Substitutions in a minibinder against Serratia RecX

The target is the regulatory protein RecX from Serratia.

Target sequence: MISYCYQHNWLDDRRFANSFIASRSRKGYGAQRIRSELMQKGVDKEIVQDALAECEIDWCEQAREIALRKFGDPLPVEWKEKAKVLRYLLYRGFFQEEIQSIYRDFAQ

Starting binder: MSARERFRRDMFAALEKYKELENSEDFNSEEFAAKFFDIIIAYAEEAGEEEKEPLMRLMLDLIKAQSEGGRYEDIEFVALKFFENN

Modelled complex:
Amino acid sequence: MISYCYQHNWLDDRRFANSFIASRSRKGYGAQRIRSELMQKGVDKEIVQDALAECEIDWCEQAREIALRKFGDPLPVEWKEKAKVLRYLLYRGFFQEEIQSIYRDFAQ
Amino acid sequence: MSARERFRRDMFAALEKYKELENSEDFNSEEFAAKFFDIIIAYAEEAGEEEKEPLMRLMLDLIKAQSEGGRYEDIEFVALKFFENN
């Protein structure tokens, strides 16, 4: 049966994951980076997956907002600067579809 | 050594390093994939204008492969296909 210590530790890990996701997303990190960081902190993989799946963050919008903050509005269209935008979002741990969504010609 | 030959050398050296490290506990595929971008951006500064669209496509293809798990085989395939076609 579920012991107090086992049940309490699982619930504490889920609450930690939820708080961590909210905090790191506000700092402009993407879901892939946050997943990796949570697993490195020892949170069970299934708890991490569930917390990310149930959060209400729009990661495409997040990627766009952090790119606009860093590079300005409108986003640059010159090749070298555009490449730097992609590199930045990759490093911040966004997924390909989220990164690709920030430029109209990439979404095609 | 030409800029193109250095580019190829640097990309395949990064691929070998990726292969060596991908199964280590501390390996971060996103961070390592960014190293491929640094090599591509550096080469693009010396490349002709006609090469820039293929280089941007390479960057997008690397992002896709990384997002789909970052397996060495998939990263390697992207790079090999690029050099075969360009």

All structures and binding effects described here are computed, and none has been measured in a laboratory.

1. How does the starting binder respond to Phe37Asp and Asp38Tyr in helix 2, with Lys52Tyr in helix 3? Predicted binding is greatly reduced. Originally, Phe37 lies against target Leu86, Arg87 and Leu90, Asp38 forms a salt bridge with target Arg87, and Lys52 touches target Trp79. The variant has no reliable pose, but a charge on a largely hydrophobic patch and a missing salt bridge are plausible causes.

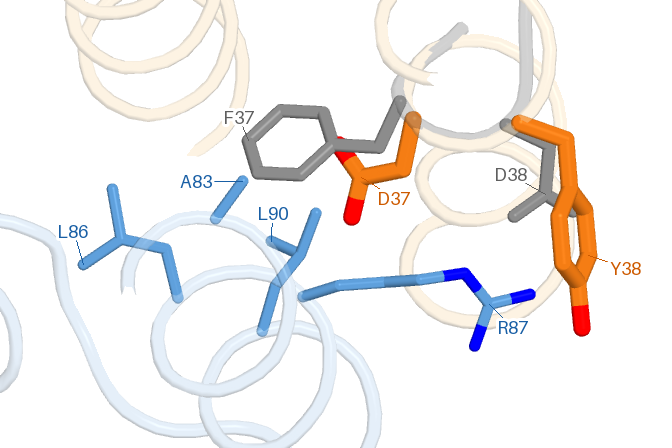
Phe37Asp and Asp38Tyr, overlaid on the earlier pose near target Leu86, Arg87 and Leu90, with old side chains gray, new ones orange and target residues blue. Each close-up shows one of several predicted models, with close polar atoms joined by dashes; only those that persist from model to model count as bonds in the text.

2. What follows from Glu31Arg and Glu45Gln, both in helix 2? Predicted binding is essentially unchanged, so the starting design remains the incumbent. Position 31 loses a faint contact with target Tyr91, and neutral Gln45 only grazes target Lys80, where glutamate made a salt bridge. That bridge appears dispensable here.

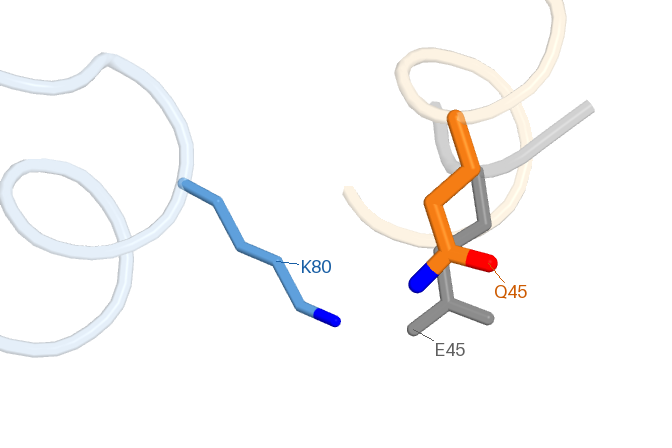
Glu45Gln beside target Lys80.

3. What do Lys52Phe and Ile63Pro do in helix 3? They are predicted to impair binding severely. Ile63 normally nestles against target Leu86, Gln96 and Ile99, whereas the variant cannot be placed with confidence. Proline lacks the backbone hydrogen a helix needs, so it may distort this stretch, though Phe52 could also contribute.

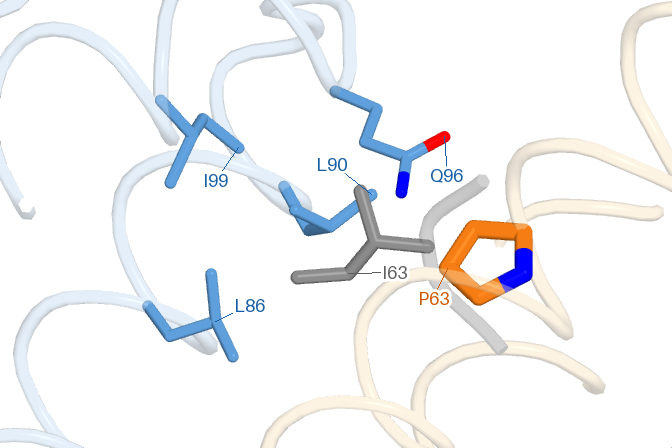
Ile63Pro near target Leu86, Gln96 and Ile99.

4. How do Lys52Leu and Ile63Ser fare at the same positions? The variant is inferior by the score. Leu52 preserves both the packing and the backbone hydrogen bond with target Trp79. Small, polar Ser63, however, scarcely reaches target Leu90, Gln96 and Ile99, and binder Ser67 loses its hydrogen bond to the target's Gln96 backbone. Lost hydrophobic bulk at 63 is the likelier cause.

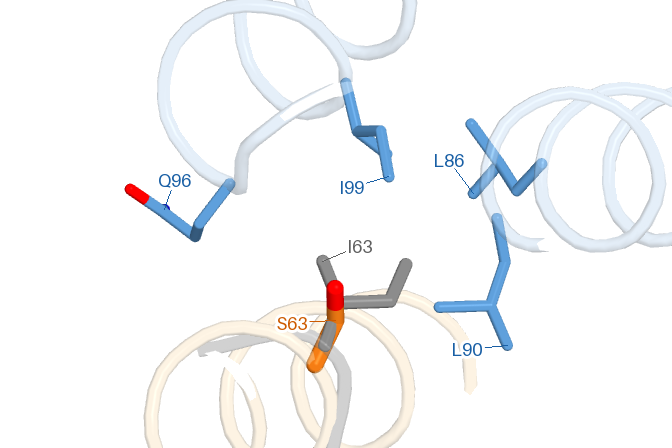
Ile63Ser with target Leu86, Leu90, Gln96 and Ile99.

5. What is the effect of Glu30Gln and Ala33Val in helix 2? Predicted binding is improved, and this variant becomes the incumbent. Gln30 still touches target Gln32 and adds packing and a hydrogen bond to target Leu90, reaching its backbone. Val33 rests on the same leucine, which alanine hardly reached. An amide donor and extra hydrophobic surface both plausibly suit this site, although binder Gln66 loses its own contact there.

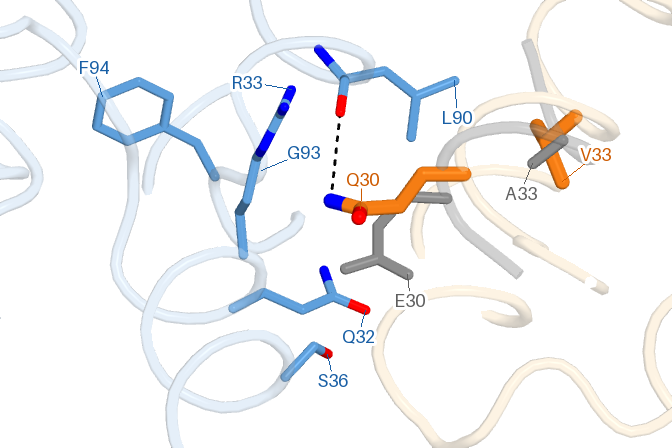
Glu30Gln and Ala33Val near target Gln32 and Leu90.

6. What comes of Glu51Gln and Met59Ile in helix 3? The pair is computed to be favorable and is carried forward. Position 51 makes no lasting target contact either way. Ile59 keeps only target Trp79, whereas methionine also reached Ala83 and Leu86. Meanwhile binder Leu55 gains target Trp79 and binder Leu60 gains target Gln100. With contacts both gained and lost, the reason is unclear.

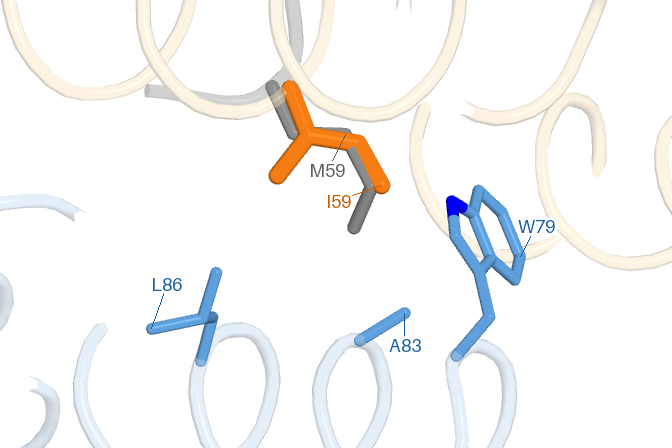
Met59Ile with target Trp79, Ala83 and Leu86.

7. How does the incumbent take Ile41Leu in helix 2 and Gln66Glu in helix 3? Predicted binding is sharply reduced. Leu41 retains target Lys80 but loses Ala83, and Glu66 gives up a hydrogen bond to target Gln32 and packing on Leu90. Binder Ser67 also loses its hydrogen bond. Both swaps look conservative, but branching at 41 or the amide at 66 may matter.

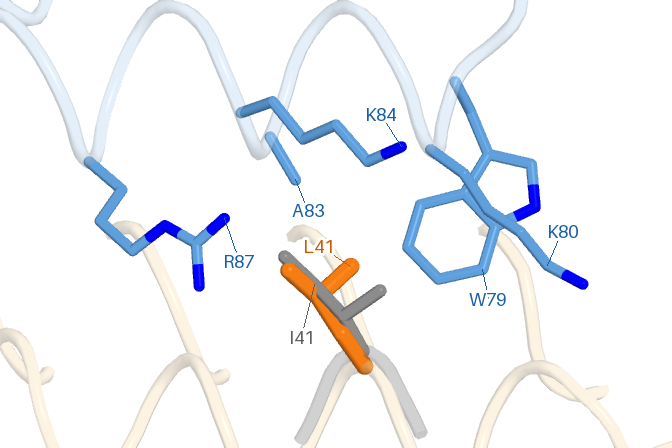
Ile41Leu near target Lys80 and Ala83.

8. What happens with Asp38His in helix 2 and Leu55Val in helix 3? They are predicted to impair binding. Val55 still touches target Trp79, while His38 trades the salt bridge to target Arg87 for a hydrogen bond. Binder Ile41 and Glu45 both lose target Lys80. A mostly neutral histidine is probably a poorer partner for arginine than aspartate is.

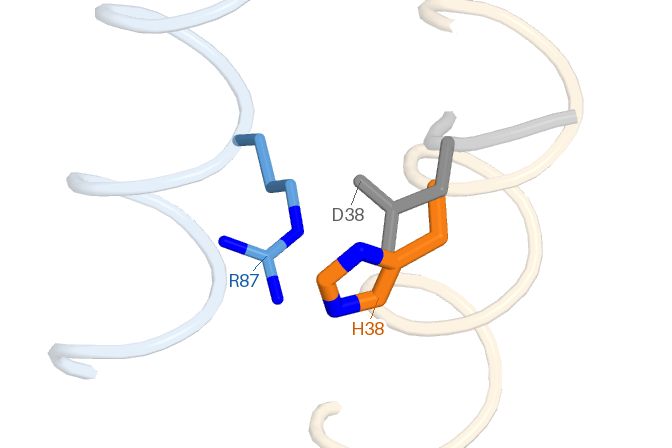
Asp38His beside target Arg87.

9. Where do Val33Ile, Ile41Met and Leu60Phe leave the design? It is inferior by the score. Ile33 stays on target Leu90, Met41 shifts from target Lys80 to Trp79, and Phe60 exchanges target Phe106 for Leu86 and Tyr103. Binder Met56 also loses target Phe106, suggesting that the new shapes disturb an existing fit.

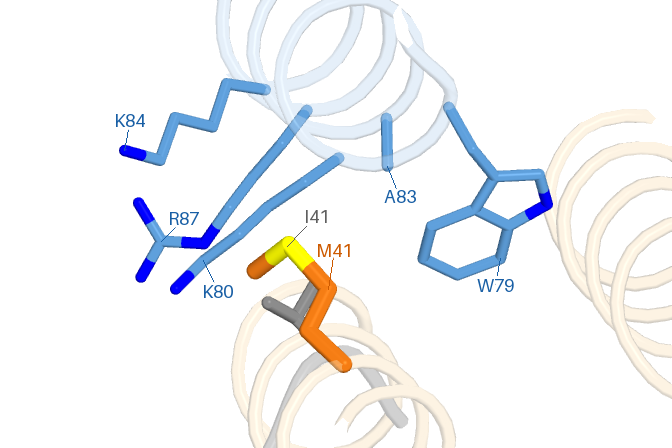
Ile41Met near target Trp79, Lys80 and Ala83.

10. What results from Ala34Thr in helix 2 and Met56Phe in helix 3? Predicted binding is about the same, and neither substitution is kept. Thr34 adds target Leu90 and Tyr91 but loses a backbone hydrogen bond with Arg87. Phe56 adds target Lys82 and Leu86 but loses Phe106. The gains and losses may simply cancel.

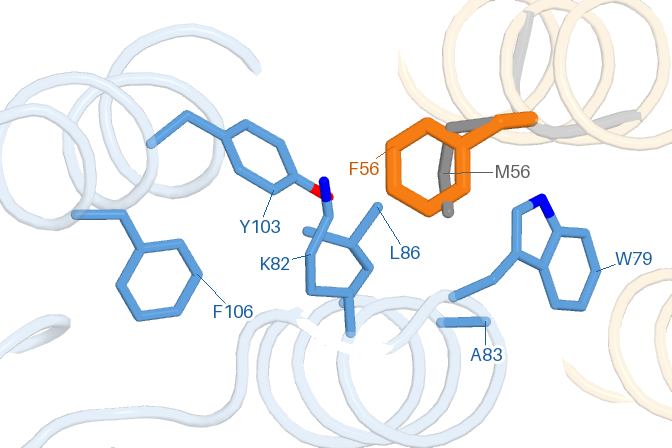
Met56Phe among target Trp79, Lys82, Leu86 and Phe106.

11. How do Glu45Met, Lys52Phe and Gln66Tyr perform together? The combination is computed to be strongly unfavorable. Met45 touches target Lys80 without a salt bridge, Phe52 retains target Trp79, and Tyr66 meets target Gln32 without a hydrogen bond. Binder Met56 and Leu60 slip from target Phe106 to Tyr103. Since Glu45Gln was tolerated, the missing bridge is probably not the whole explanation.

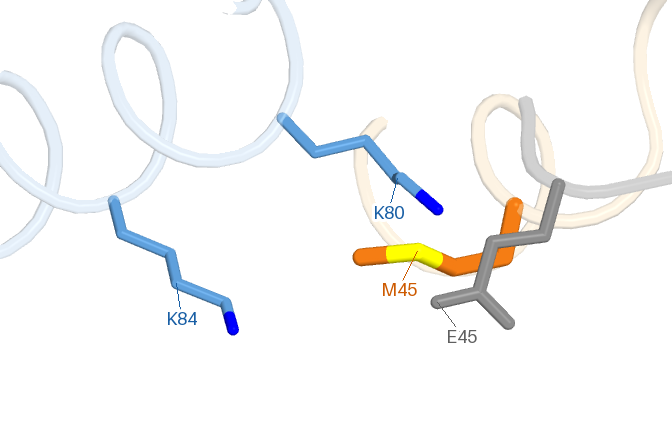
Glu45Met near target Lys80 and Lys84.

12. What about Ala44Glu in helix 2 with Ile59Trp in helix 3? This variant is far inferior by the score. Glu44 puts a charge against target Trp79, where alanine offered a methyl group. Trp59 leaves that residue for target Ala83, Leu86, Arg87 and Leu90, while binder Phe37 loses Leu90 and binder Ile41 loses Ala83. The large ring seems to crowd out its neighbors.

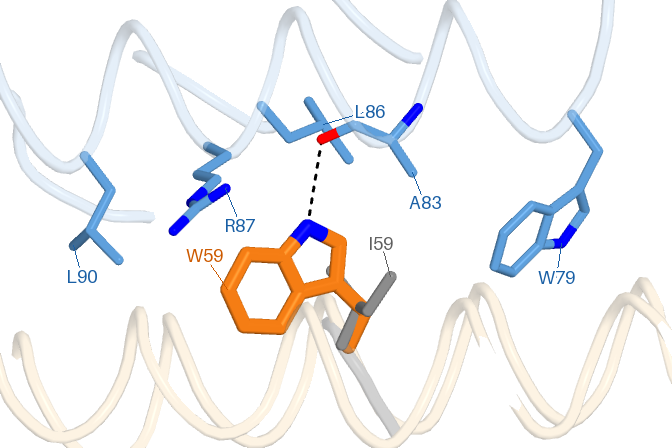
Ile59Trp with target Trp79, Ala83, Leu86, Arg87 and Leu90.

13. How do Asp26His, in a loop, and Ile41Trp, in helix 2, affect the incumbent? Predicted binding is reduced. Position 26 loses only a marginal contact with target Gln40. Trp41 leaves target Lys80 and spreads over Trp79, Ala83, Lys84 and Arg87, while binder Ile63 loses target Leu86. Broader coverage at 41 may come at the expense of packing elsewhere.

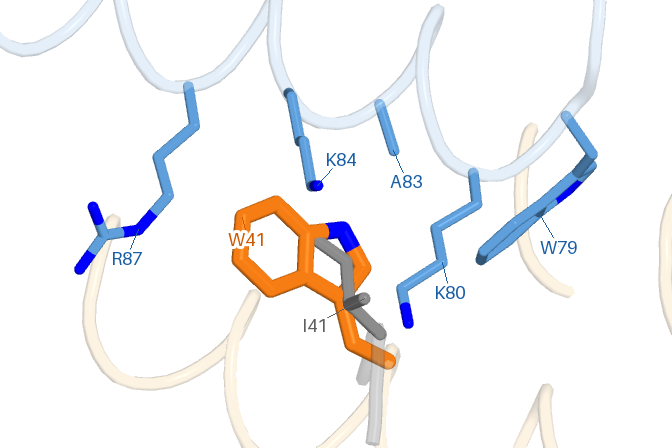
Ile41Trp near target Trp79, Ala83, Lys84 and Arg87.

14. What do Phe37Tyr in helix 2 and Ser67His in helix 3 bring? They are predicted to impair binding greatly. In the incumbent, Phe37 lies on target Arg87 and Leu90, and Ser67 hydrogen-bonds to the target's Gln96 backbone. No dependable pose emerges for the variant, so a buried hydroxyl at 37 and excess bulk at 67 remain conjectures.

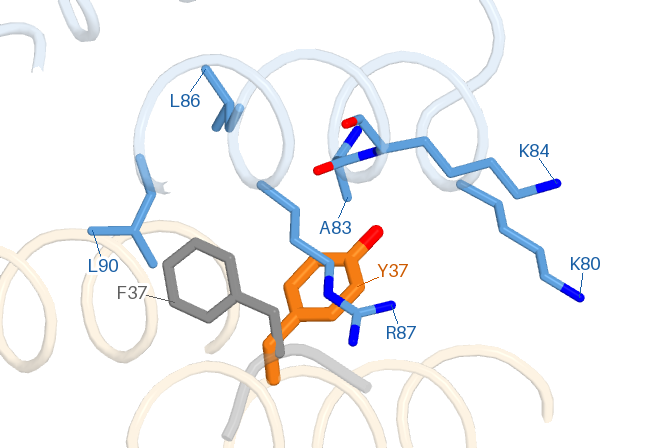
Phe37Tyr near target Leu86, Arg87 and Leu90.

15. What is the outcome of Asp38Asn, Glu45Arg and Ser67Thr? The set is computed to be highly unfavorable. Asn38 holds target Arg87 by a hydrogen bond alone, and Arg45 places a positive charge near target Lys80. Thr67 touches target Phe95 and Gln96 but lacks serine's hydrogen bond. Losing both salt bridges while adding repulsion probably suits this basic surface poorly.

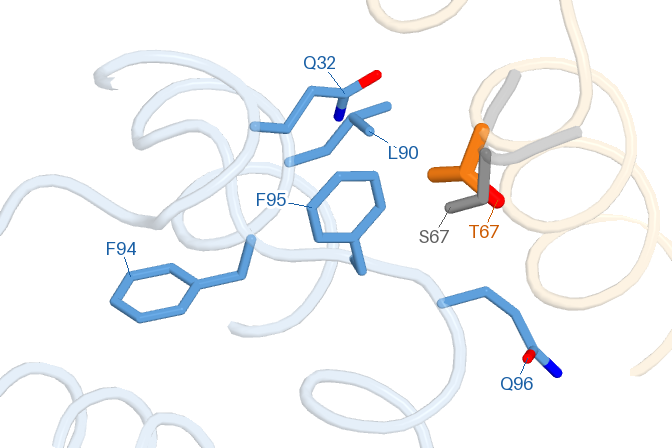
Ser67Thr beside target Phe95 and Gln96.

16. How do Arg57Tyr and Ile59Asn play out in helix 3? Predicted binding is effectively unchanged, and the incumbent stays. Neither residue at 57 engages the target steadily, and Asn59 merely brushes target Trp79 and Ala83. Close hydrophobic packing from 59 therefore appears optional.

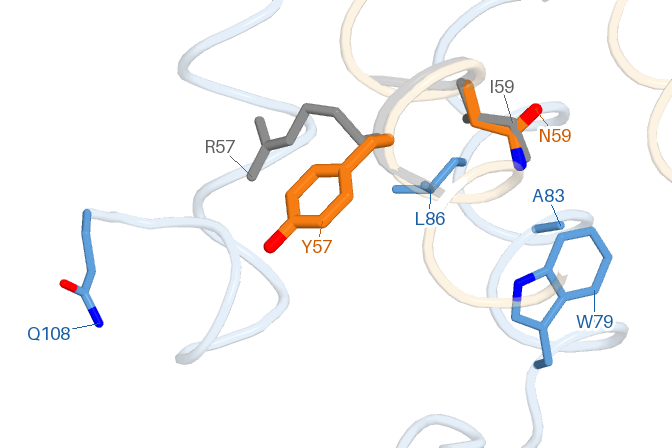
Ile59Asn and Arg57Tyr with target Trp79, Ala83, Leu86 and Gln108.

17. What follows from Phe37Leu, Ile59Phe and Leu60Ala? The variant is inferior by the score. Leu37 keeps target Arg87 but loses Leu90, and Ala60 no longer reaches target Gln100 or Phe106. Phe59 moves from target Trp79 to Ala83, Leu86, Arg87 and Phe106, apparently without making up for the two smaller side chains.

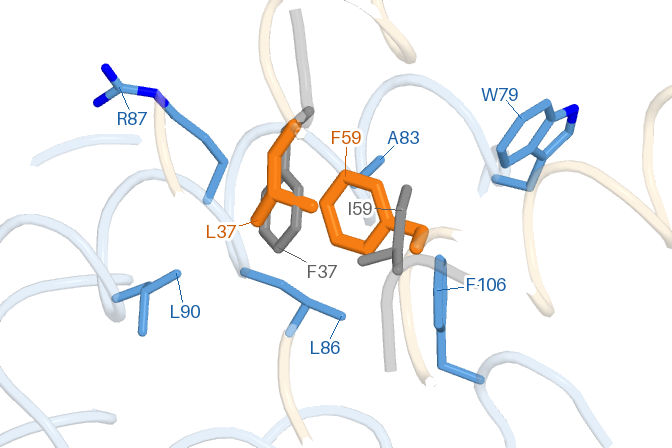
Ile59Phe and Phe37Leu near target Ala83, Leu86, Arg87 and Leu90.

18. What do Glu46Ser in helix 2 and Arg57Pro and Glu68Ala in helix 3 do? Together they are predicted to improve binding, giving a new incumbent. None of these positions contacts the target steadily before or after, and binder Lys52 loses its backbone hydrogen bond with target Trp79. The contacts do not explain the gain.

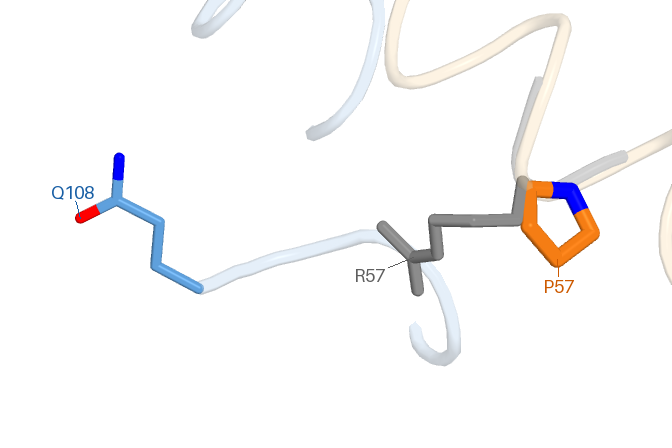
Arg57Pro with target Gln108.

The best design overall carries Glu30Gln, Ala33Val, Glu46Ser, Glu51Gln, Arg57Pro, Met59Ile and Glu68Ala. It is far superior to the start by the score, and its interface is predicted with confidence.

Final binder: MSARERFRRDMFAALEKYKELENSEDFNSQEFVAKFFDIIIAYAESAGEEQKEPLMPLILDLIKAQSAGGRYEDIEFVALKFFENN

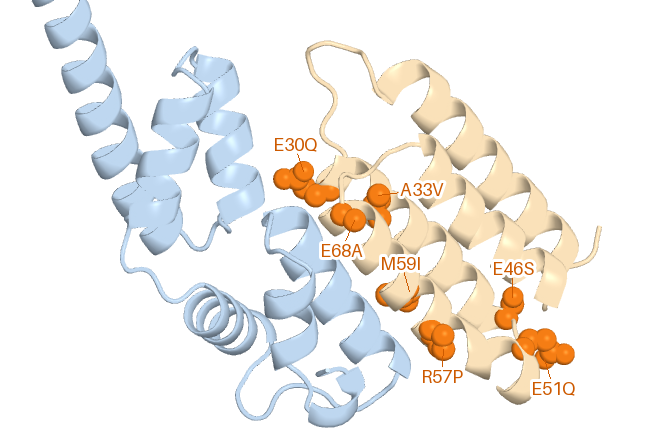
The final complex, with the target pale blue, the binder pale orange and side chains that differ from the start shown as orange spheres.

Because the substitutions came in groups, preferences at single positions are inferences. The predictions favor hydrophobic side chains of the right size along the target helix running from Trp79 to Leu90: binder Val33 and Phe37 on Leu90, Ile41 on Ala83, and Ile63 between Leu86 and Ile99. Binder Met56 and Leu60 cover target Phe106. Position 59 accepts isoleucine or asparagine, while aromatic rings there appear only in inferior variants.

Around this core, the predictions favor binder Asp38 opposite target Arg87, glutamines at 30 and 66 near target Gln32 and Leu90, and small Ser67 at the target's Gln96 backbone. Binder position 45 can be acidic or a neutral amide beside target Lys80. They argue against a positive charge at 45, added polarity at 37, serine or proline at 63, and bulk that gains contacts by displacing neighbors.